Side-chain swaps in a nanobody against a Caldivirga RidA family protein

The starting design is a nanobody set against a helix and neighbouring strands of its target, a RidA family protein from Caldivirga.

Target: MMIVTAQRFIPMRVNVGPVSMGAGLNLDEFLRRVNNAVAEISRELESKGNVKAMGFTMVQVTVSNIDGLLIVGWAQVE

Starting nanobody: QVQLVESGGGSVQAGGSLRLSCAASGNTLSRYILGWFRQAPGKEREGVAALFWGGRIAYYADSVKGRFTVSLDNAKNTVYLQMNSLKPEDTALYYCAAGLLGLSNGRKSSGLFKYWGQGTQVTVSA

Predicted complex (target, then binder):
Amino acid sequence: MMIVTAQRFIPMRVNVGPVSMGAGLNLDEFLRRVNNAVAEISRELESKGNVKAMGFTMVQVTVSNIDGLLIVGWAQVE
Amino acid sequence: QVQLVESGGGSVQAGGSLRLSCAASGNTLSRYILGWFRQAPGKEREGVAALFWGGRIAYYADSVKGRFTVSLDNAKNTVYLQMNSLKPEDTALYYCAAGLLGLSNGRKSSGLFKYWGQGTQVTVSA
Repeated sequence: MMIVTAQRFIPMRVNVGPVSMGAGLNLDEFLRRVNNAVAEISRELESKGNVKAMGFTMVQVTVSNIDGLLIVGWAQVE
Repeated sequence: QVQLVESGGGSVQAGGSLRLSCAASGNTLSRYILGWFRQAPGKEREGVAALFWGGRIAYYADSVKGRFTVSLDNAKNTVYLQMNSLKPEDTALYYCAAGLLGLSNGRKSSGLFKYWGQGTQVTVSA
């Protein structure tokens, strides 16, 4: 058995110098992207083997000048 | 199974504040995506705020950013919506909702949420 991972990043805010602005996602779009990201991660993990267990975690991070939600999935596969 | 009950609605003048509460029973809220939604007469229900990761990550509709704050009190199993600088446009029936990730196949954000409260009315007069 082995542990595999997959992840997706969803932008929330863009920082340009001292100015911070939204990433163009209203709440509906943001939530749809979160749900889609979870589904995409699940499919990617399942493509790596027979999934015995799966879990998710989320963290707010900054990548370059973009603040966003990092969704990380893990699975135990055989 | 989660049962959600909203409270704290009422009438207020523009510029005022209200704090909505959503008490849960049946399961702990920290495991869910939590949301506040609202519906004004003649309009579709719209998302106001969402809260993830046991209350640590929040996302807001542009129309309420900087004025509304969503939070979770794990000890009381209650989610709150603090509404400041209220405008007449905020008049609506407000719903609390809870859902789990990865299970929805709906196209609207409300499709992510499995459990809904009955709603609490907020009325903001000019």

Numbering runs sequentially along each chain, with no antibody scheme. The nanobody's CDR2 covers a largely hydrophobic patch, while CDR3 lies along the helix. Its Ala50, Phe52, Ser109, Leu112 and Phe113 surround the target's Leu31. All structures and binding effects here come from computation, not experiment.

Each mutant is built on and compared with the reference, the best design so far. Swapped residues are always the nanobody's, and the residues they touch are the target's.

Does S109Y+L112T leave predicted binding unchanged? Ser109 hydrogen-bonds to Asp28 and touches Leu31, and Leu112 meets Leu31 and Asn35. No, binding goes down, and the mutant cannot be placed reliably. Tyrosine may crowd the helix, or threonine may cover Leu31 too poorly.

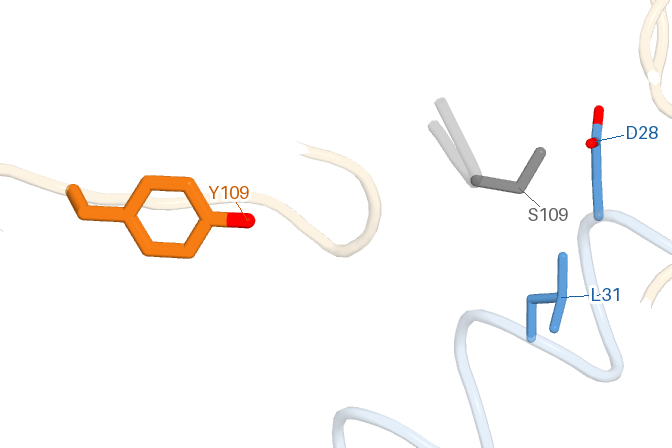
S109Y near the target's Asp28 and Leu31, with the old side chain gray, the new one orange and target residues blue. In every panel, a dashed line is a polar contact in that particular model; the discussion ignores those that don't recur across predictions.

Would A50P+F52Y be a gain or a loss? Ala50 touches Leu31, and Phe52 nestles among Phe30, Leu31, Val34 and Met58. A large predicted loss, with no dependable docking. Proline could distort the nanobody's strand, and tyrosine's hydroxyl may be costly to bury.

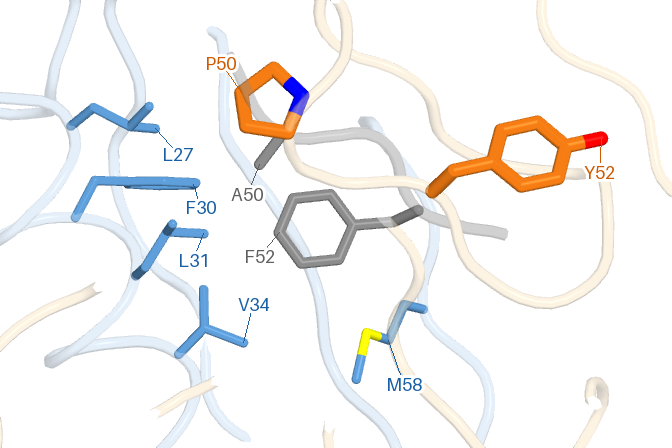
A50P+F52Y with the target's Phe30, Leu31, Val34 and Met58.

Would you expect Y59T to help engagement? Tyr59 rests against Met12, Leu27 and Phe30 and hydrogen-bonds to the Leu25 backbone. No, predicted engagement is about the same, and the reference stays. Threonine keeps the bond and Leu27, so the ring may be dispensable, though a different pose clouds the comparison.

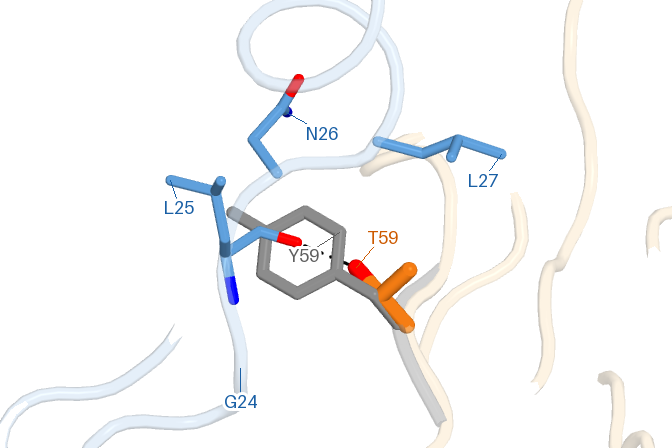
Y59T beside the target's Leu25 and Leu27.

Does A50H+L101R lose or gain affinity? Ala50 sits against Leu31, and Leu101 against Val38 and Met58. It is predicted to lose heavily, and its placement is uncertain. Both swaps bring larger, polar groups to oily surfaces, so either could be responsible.

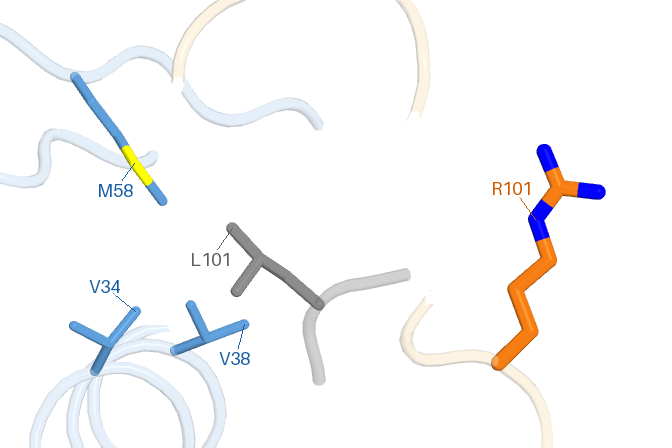
L101R with the target's Val34, Val38 and Met58.

Is binding unchanged by I57P+G99L? Ile57 lies on Val59 and Leu69, while Gly99 has no lasting contact. No, predicted binding drops sharply, and no trustworthy pose emerges. Adding a proline or replacing a glycine could each disturb the nanobody's backbone.

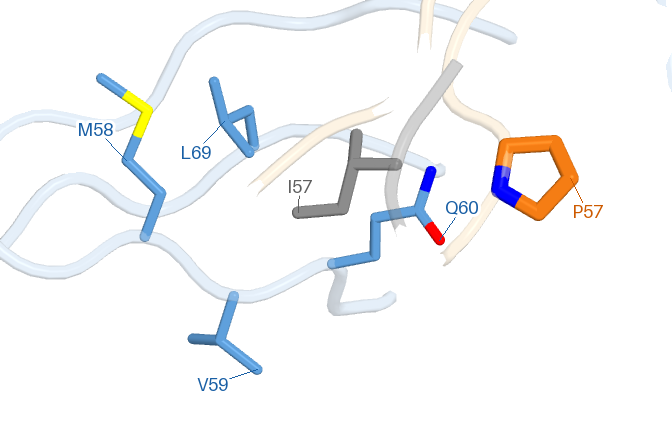
I57P near the target's Val59 and Leu69.

Is L101V a gain or a loss? Leu101 reaches Val38 and Met58. A predicted loss. Valine holds neither contact, and nearby packing rearranges. It is hydrophobic too, but probably too short to span the gap.

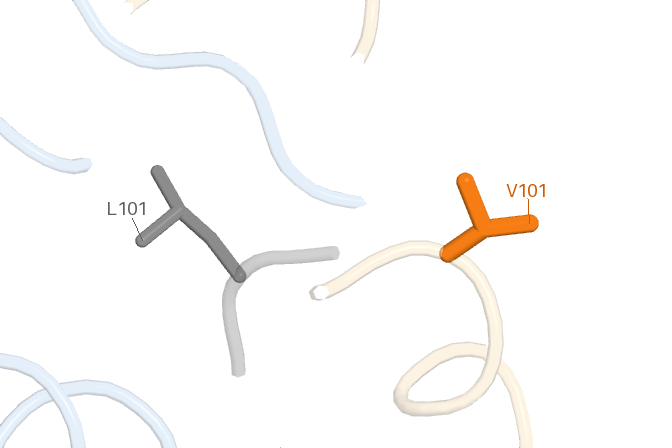
L101V, with no target residue close enough to draw.

Should S104P+S109A help the nanobody engage? Ser104 only brushes Asn35, and Ser109 bonds to Asp28 and touches Leu31. Yes, it should help, and this mutant becomes the reference. Ala109 keeps both partners, bonding to Asp28 through its backbone, so the hydroxyl seems unnecessary. Pro104 makes no lasting contact but may stiffen CDR3. Their shares cannot be separated.

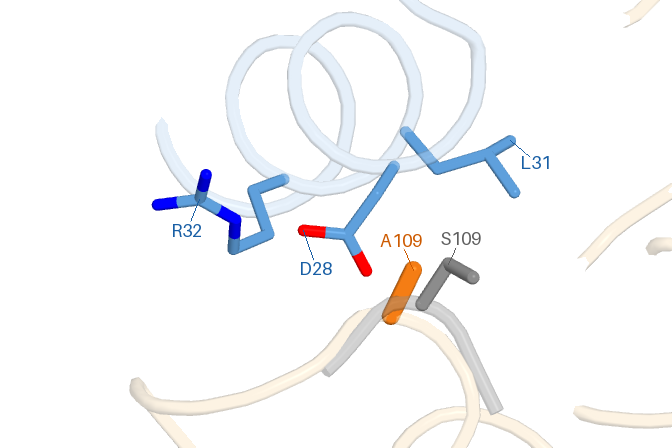
S109A with the target's Asp28, Leu31 and Arg32.

Could you tell me whether I57F+Y59V loses or gains affinity? Ile57 now touches Gln60 and Leu69, and Tyr59 retains its packing and its bond to Leu25. It loses a great deal of predicted affinity. Phe57 adds Met12, but Val59 of the nanobody lacks the bond. The pose shifts, and the nanobody's Lys65 nears the target's like-charged Arg13. Either the lost bond or the bulkier ring could be the cause.

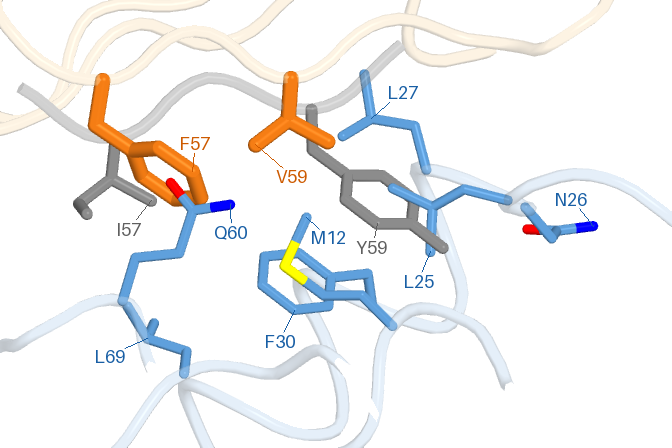
I57F+Y59V with the target's Met12, Leu25, Leu27, Phe30, Gln60 and Leu69.

Does W53P leave binding as it is? Trp53 covers Phe56, Thr57 and Met58 and hydrogen-bonds to the Met58 backbone. No, predicted binding goes up, giving a new reference. Proline merely grazes Met58, but the nanobody's Phe52, Ile57 and Leu101 pick up the target's Leu31, Val59 and Met58, respectively. A compact, rigid residue may let its neighbours seat better.

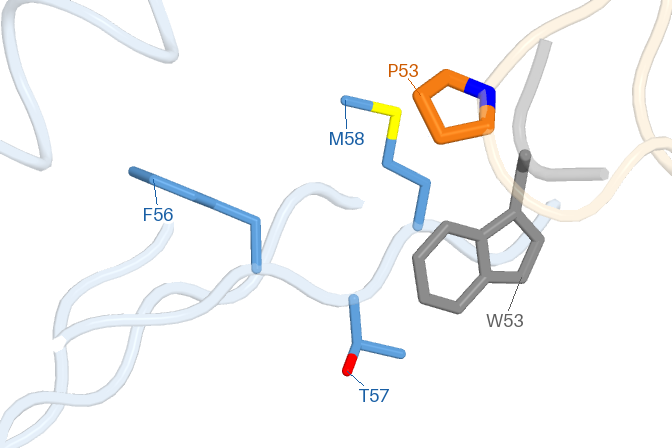
W53P beside the target's Phe56, Thr57 and Met58.

Would A50I+G102L bring a gain or a loss? Ala50 touches Leu31, and the Gly102 backbone bonds to Asn35. A large predicted loss. Ile50 adds Leu27 and Phe30, but Leu102 loses the bond, and the nanobody's Phe52 and Leu101 surrender helix contacts. Added bulk at either site may pry the surfaces apart.

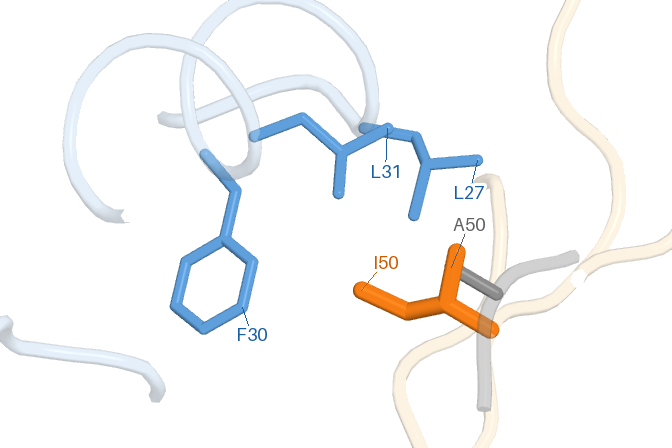
A50I with the target's Leu27, Phe30 and Leu31.

Would you expect Y59H+A109P to help? Tyr59 bonds to Leu25 while touching Met12, Leu27 and Phe30, and the Ala109 backbone bonds to Asp28. No, it should hinder engagement. Both new residues keep the packing but lose the hydrogen bonds, which probably matters. Proline has no backbone NH to donate.

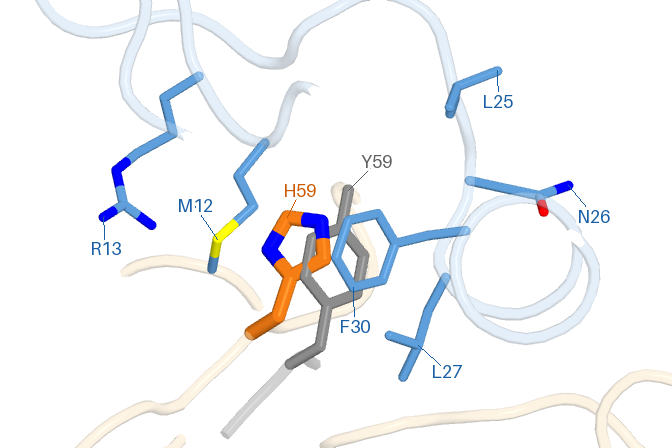
Y59H with the target's Met12, Leu25, Leu27 and Phe30.

Does Y59W+A109W lose or gain affinity? Tyr59 spans Met12, Leu25, Leu27 and Phe30, and Ala109 tucks against Asp28 and Leu31. It loses badly in the prediction, which finds no reliable arrangement. Tryptophan may be oversized at either site, and trouble at 109 would echo the earlier tyrosine mutant.

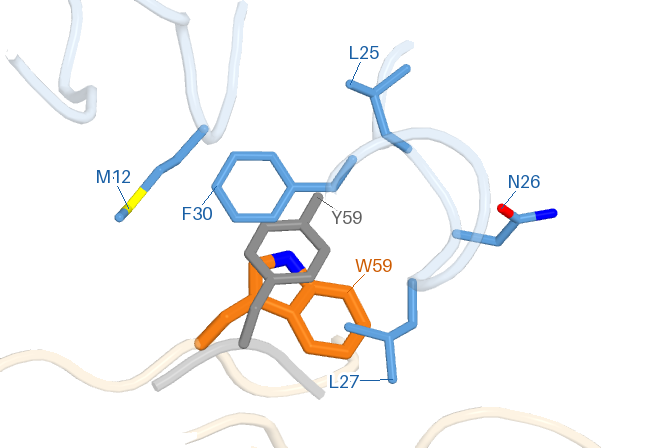
Y59W near the target's Met12, Leu25, Leu27 and Phe30.

Does binding stay level with I57V+G102D? Ile57 touches Met58, Val59, Gln60 and Leu69, and Gly102 bonds to Asn35. No, predicted binding falls steeply. The pose shifts, the new valine keeps only Gln60, and the nanobody's residues 101 to 103 lose their hold on Asn35. This stretch may need glycine to approach the helix.

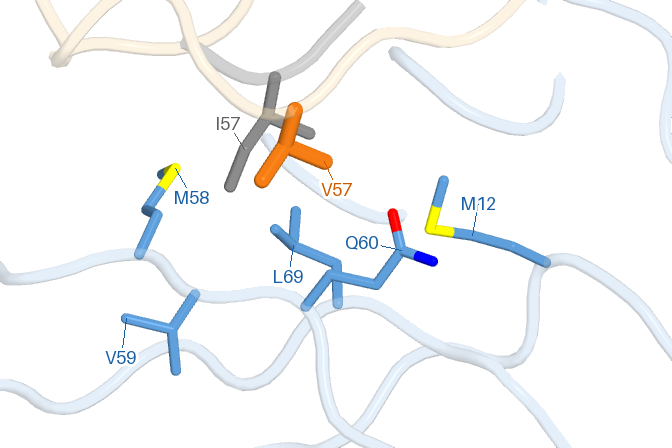
I57V with the target's Met12, Met58, Val59, Gln60 and Leu69.

Would I57V+G111D be a gain or a loss? Ile57 has those same partners, and Gly111 has no regular one. A predicted gain, and the reference moves to this mutant. The valine meets Met12, Val59, Gln60 and Leu69, while Asp111 makes no lasting contact. Neither swap can claim the gain alone, but tolerated valine points to G102D as the previous mutant's problem.

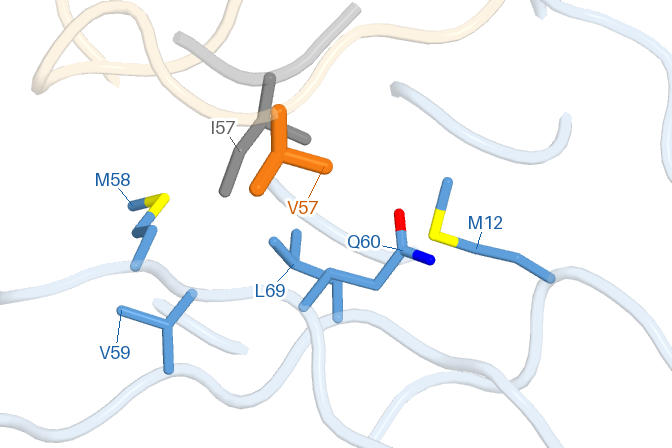
I57V among the target's Met12, Met58, Val59, Gln60 and Leu69.

Should P53G+A58V help engagement? Pro53 rests on Met58, and Ala58 skims Met12. No, it should hinder engagement severely. Both replacements only graze those partners, so contacts explain little. Glycine may loosen a loop that proline held in shape.

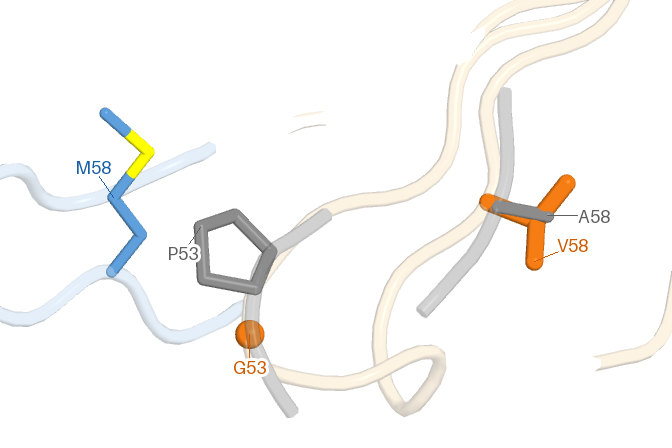
P53G+A58V with the target's Met58.

Can you say whether I33L+G106V loses or gains affinity? Ile33, in CDR1, hardly reaches Leu31, and Gly106 hardly reaches Arg32. It gains predicted affinity and takes over as the reference. Leu33 now presses on Leu31 and Val106 on Arg32, and the nanobody's Ala109 recovers its backbone bond to Asp28. Both swaps plausibly fill small gaps along the helix.

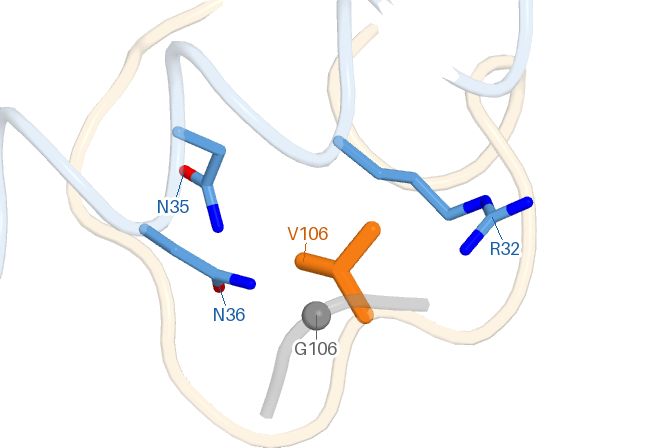
G106V beside the target's Arg32, Asn35 and Asn36.

Does L101H+R107I leave binding unchanged? Leu101 contacts Val34, Asn35, Val38 and Met58, while Arg107 brushes Arg32. No, predicted binding goes far down. His101 holds none of those partners, Ile107 just skims Asn35, and the shifted pose loses much of its grip on Leu31. As with valine and arginine, leucine's reach and hydrophobicity seem hard to replace, though R107I may contribute.

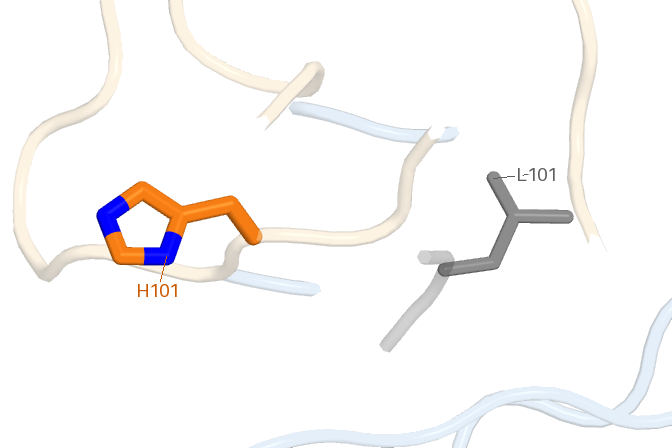
L101H, with no target residue near enough to show.

Is L103T a gain or a loss? Leu103 bonds to Asn35 through its backbone. Neither one in the prediction, so the reference stands. Threonine keeps the bond, which needs no particular side chain, although the nanobody's Val106 slips off Arg32.

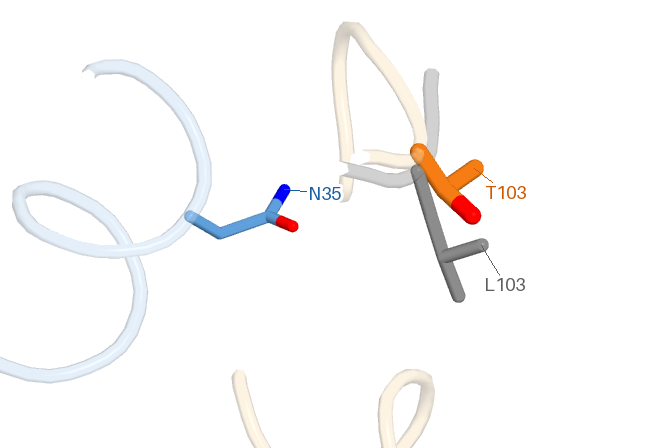
L103T beside the target's Asn35.

The best design carries I33L+W53P+I57V+S104P+G106V+S109A+G111D. It is predicted to bind far better than the start, with a confidently modelled interface.

Final nanobody: QVQLVESGGGSVQAGGSLRLSCAASGNTLSRYLLGWFRQAPGKEREGVAALFPGGRVAYYADSVKGRFTVSLDNAKNTVYLQMNSLKPEDTALYYCAAGLLGLPNVRKASDLFKYWGQGTQVTVSA

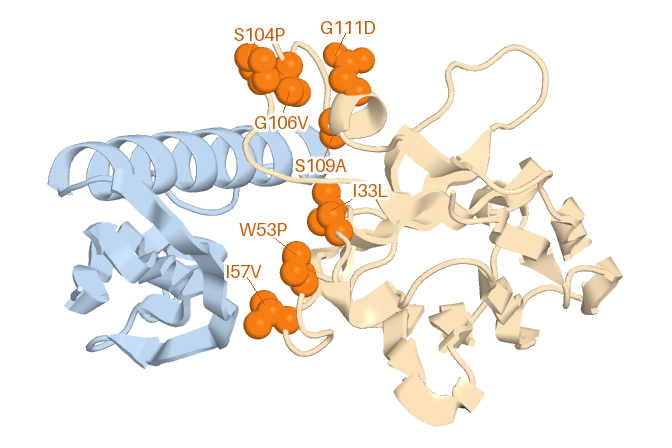
The final complex, with the target pale blue, the nanobody pale orange and side chains that differ from the start as orange spheres.

For this target, the predictions favor a close hydrophobic fit around its Leu31, supplied by the nanobody's Leu33, Ala50, Phe52, Ala109, Leu112 and Phe113. They favor leucine at nanobody position 101 to bridge helix and strand, compact proline at 53, and modest aliphatic side chains at 57 and 106. Hydrogen bonds complete the fit: the nanobody's Tyr59 reaches the target's Leu25 backbone, and its backbone at 102, 103 and 109 holds the target's Asn35 and Asp28. Threonine is tolerated at 59 or 103.

The predictions disfavor bulk at nanobody positions 50 and 109, shorter or polar residues at 101, replacing Gly102, and swaps that forfeit those bonds. Most of these cautions come from paired swaps, so they are less certain for any single position.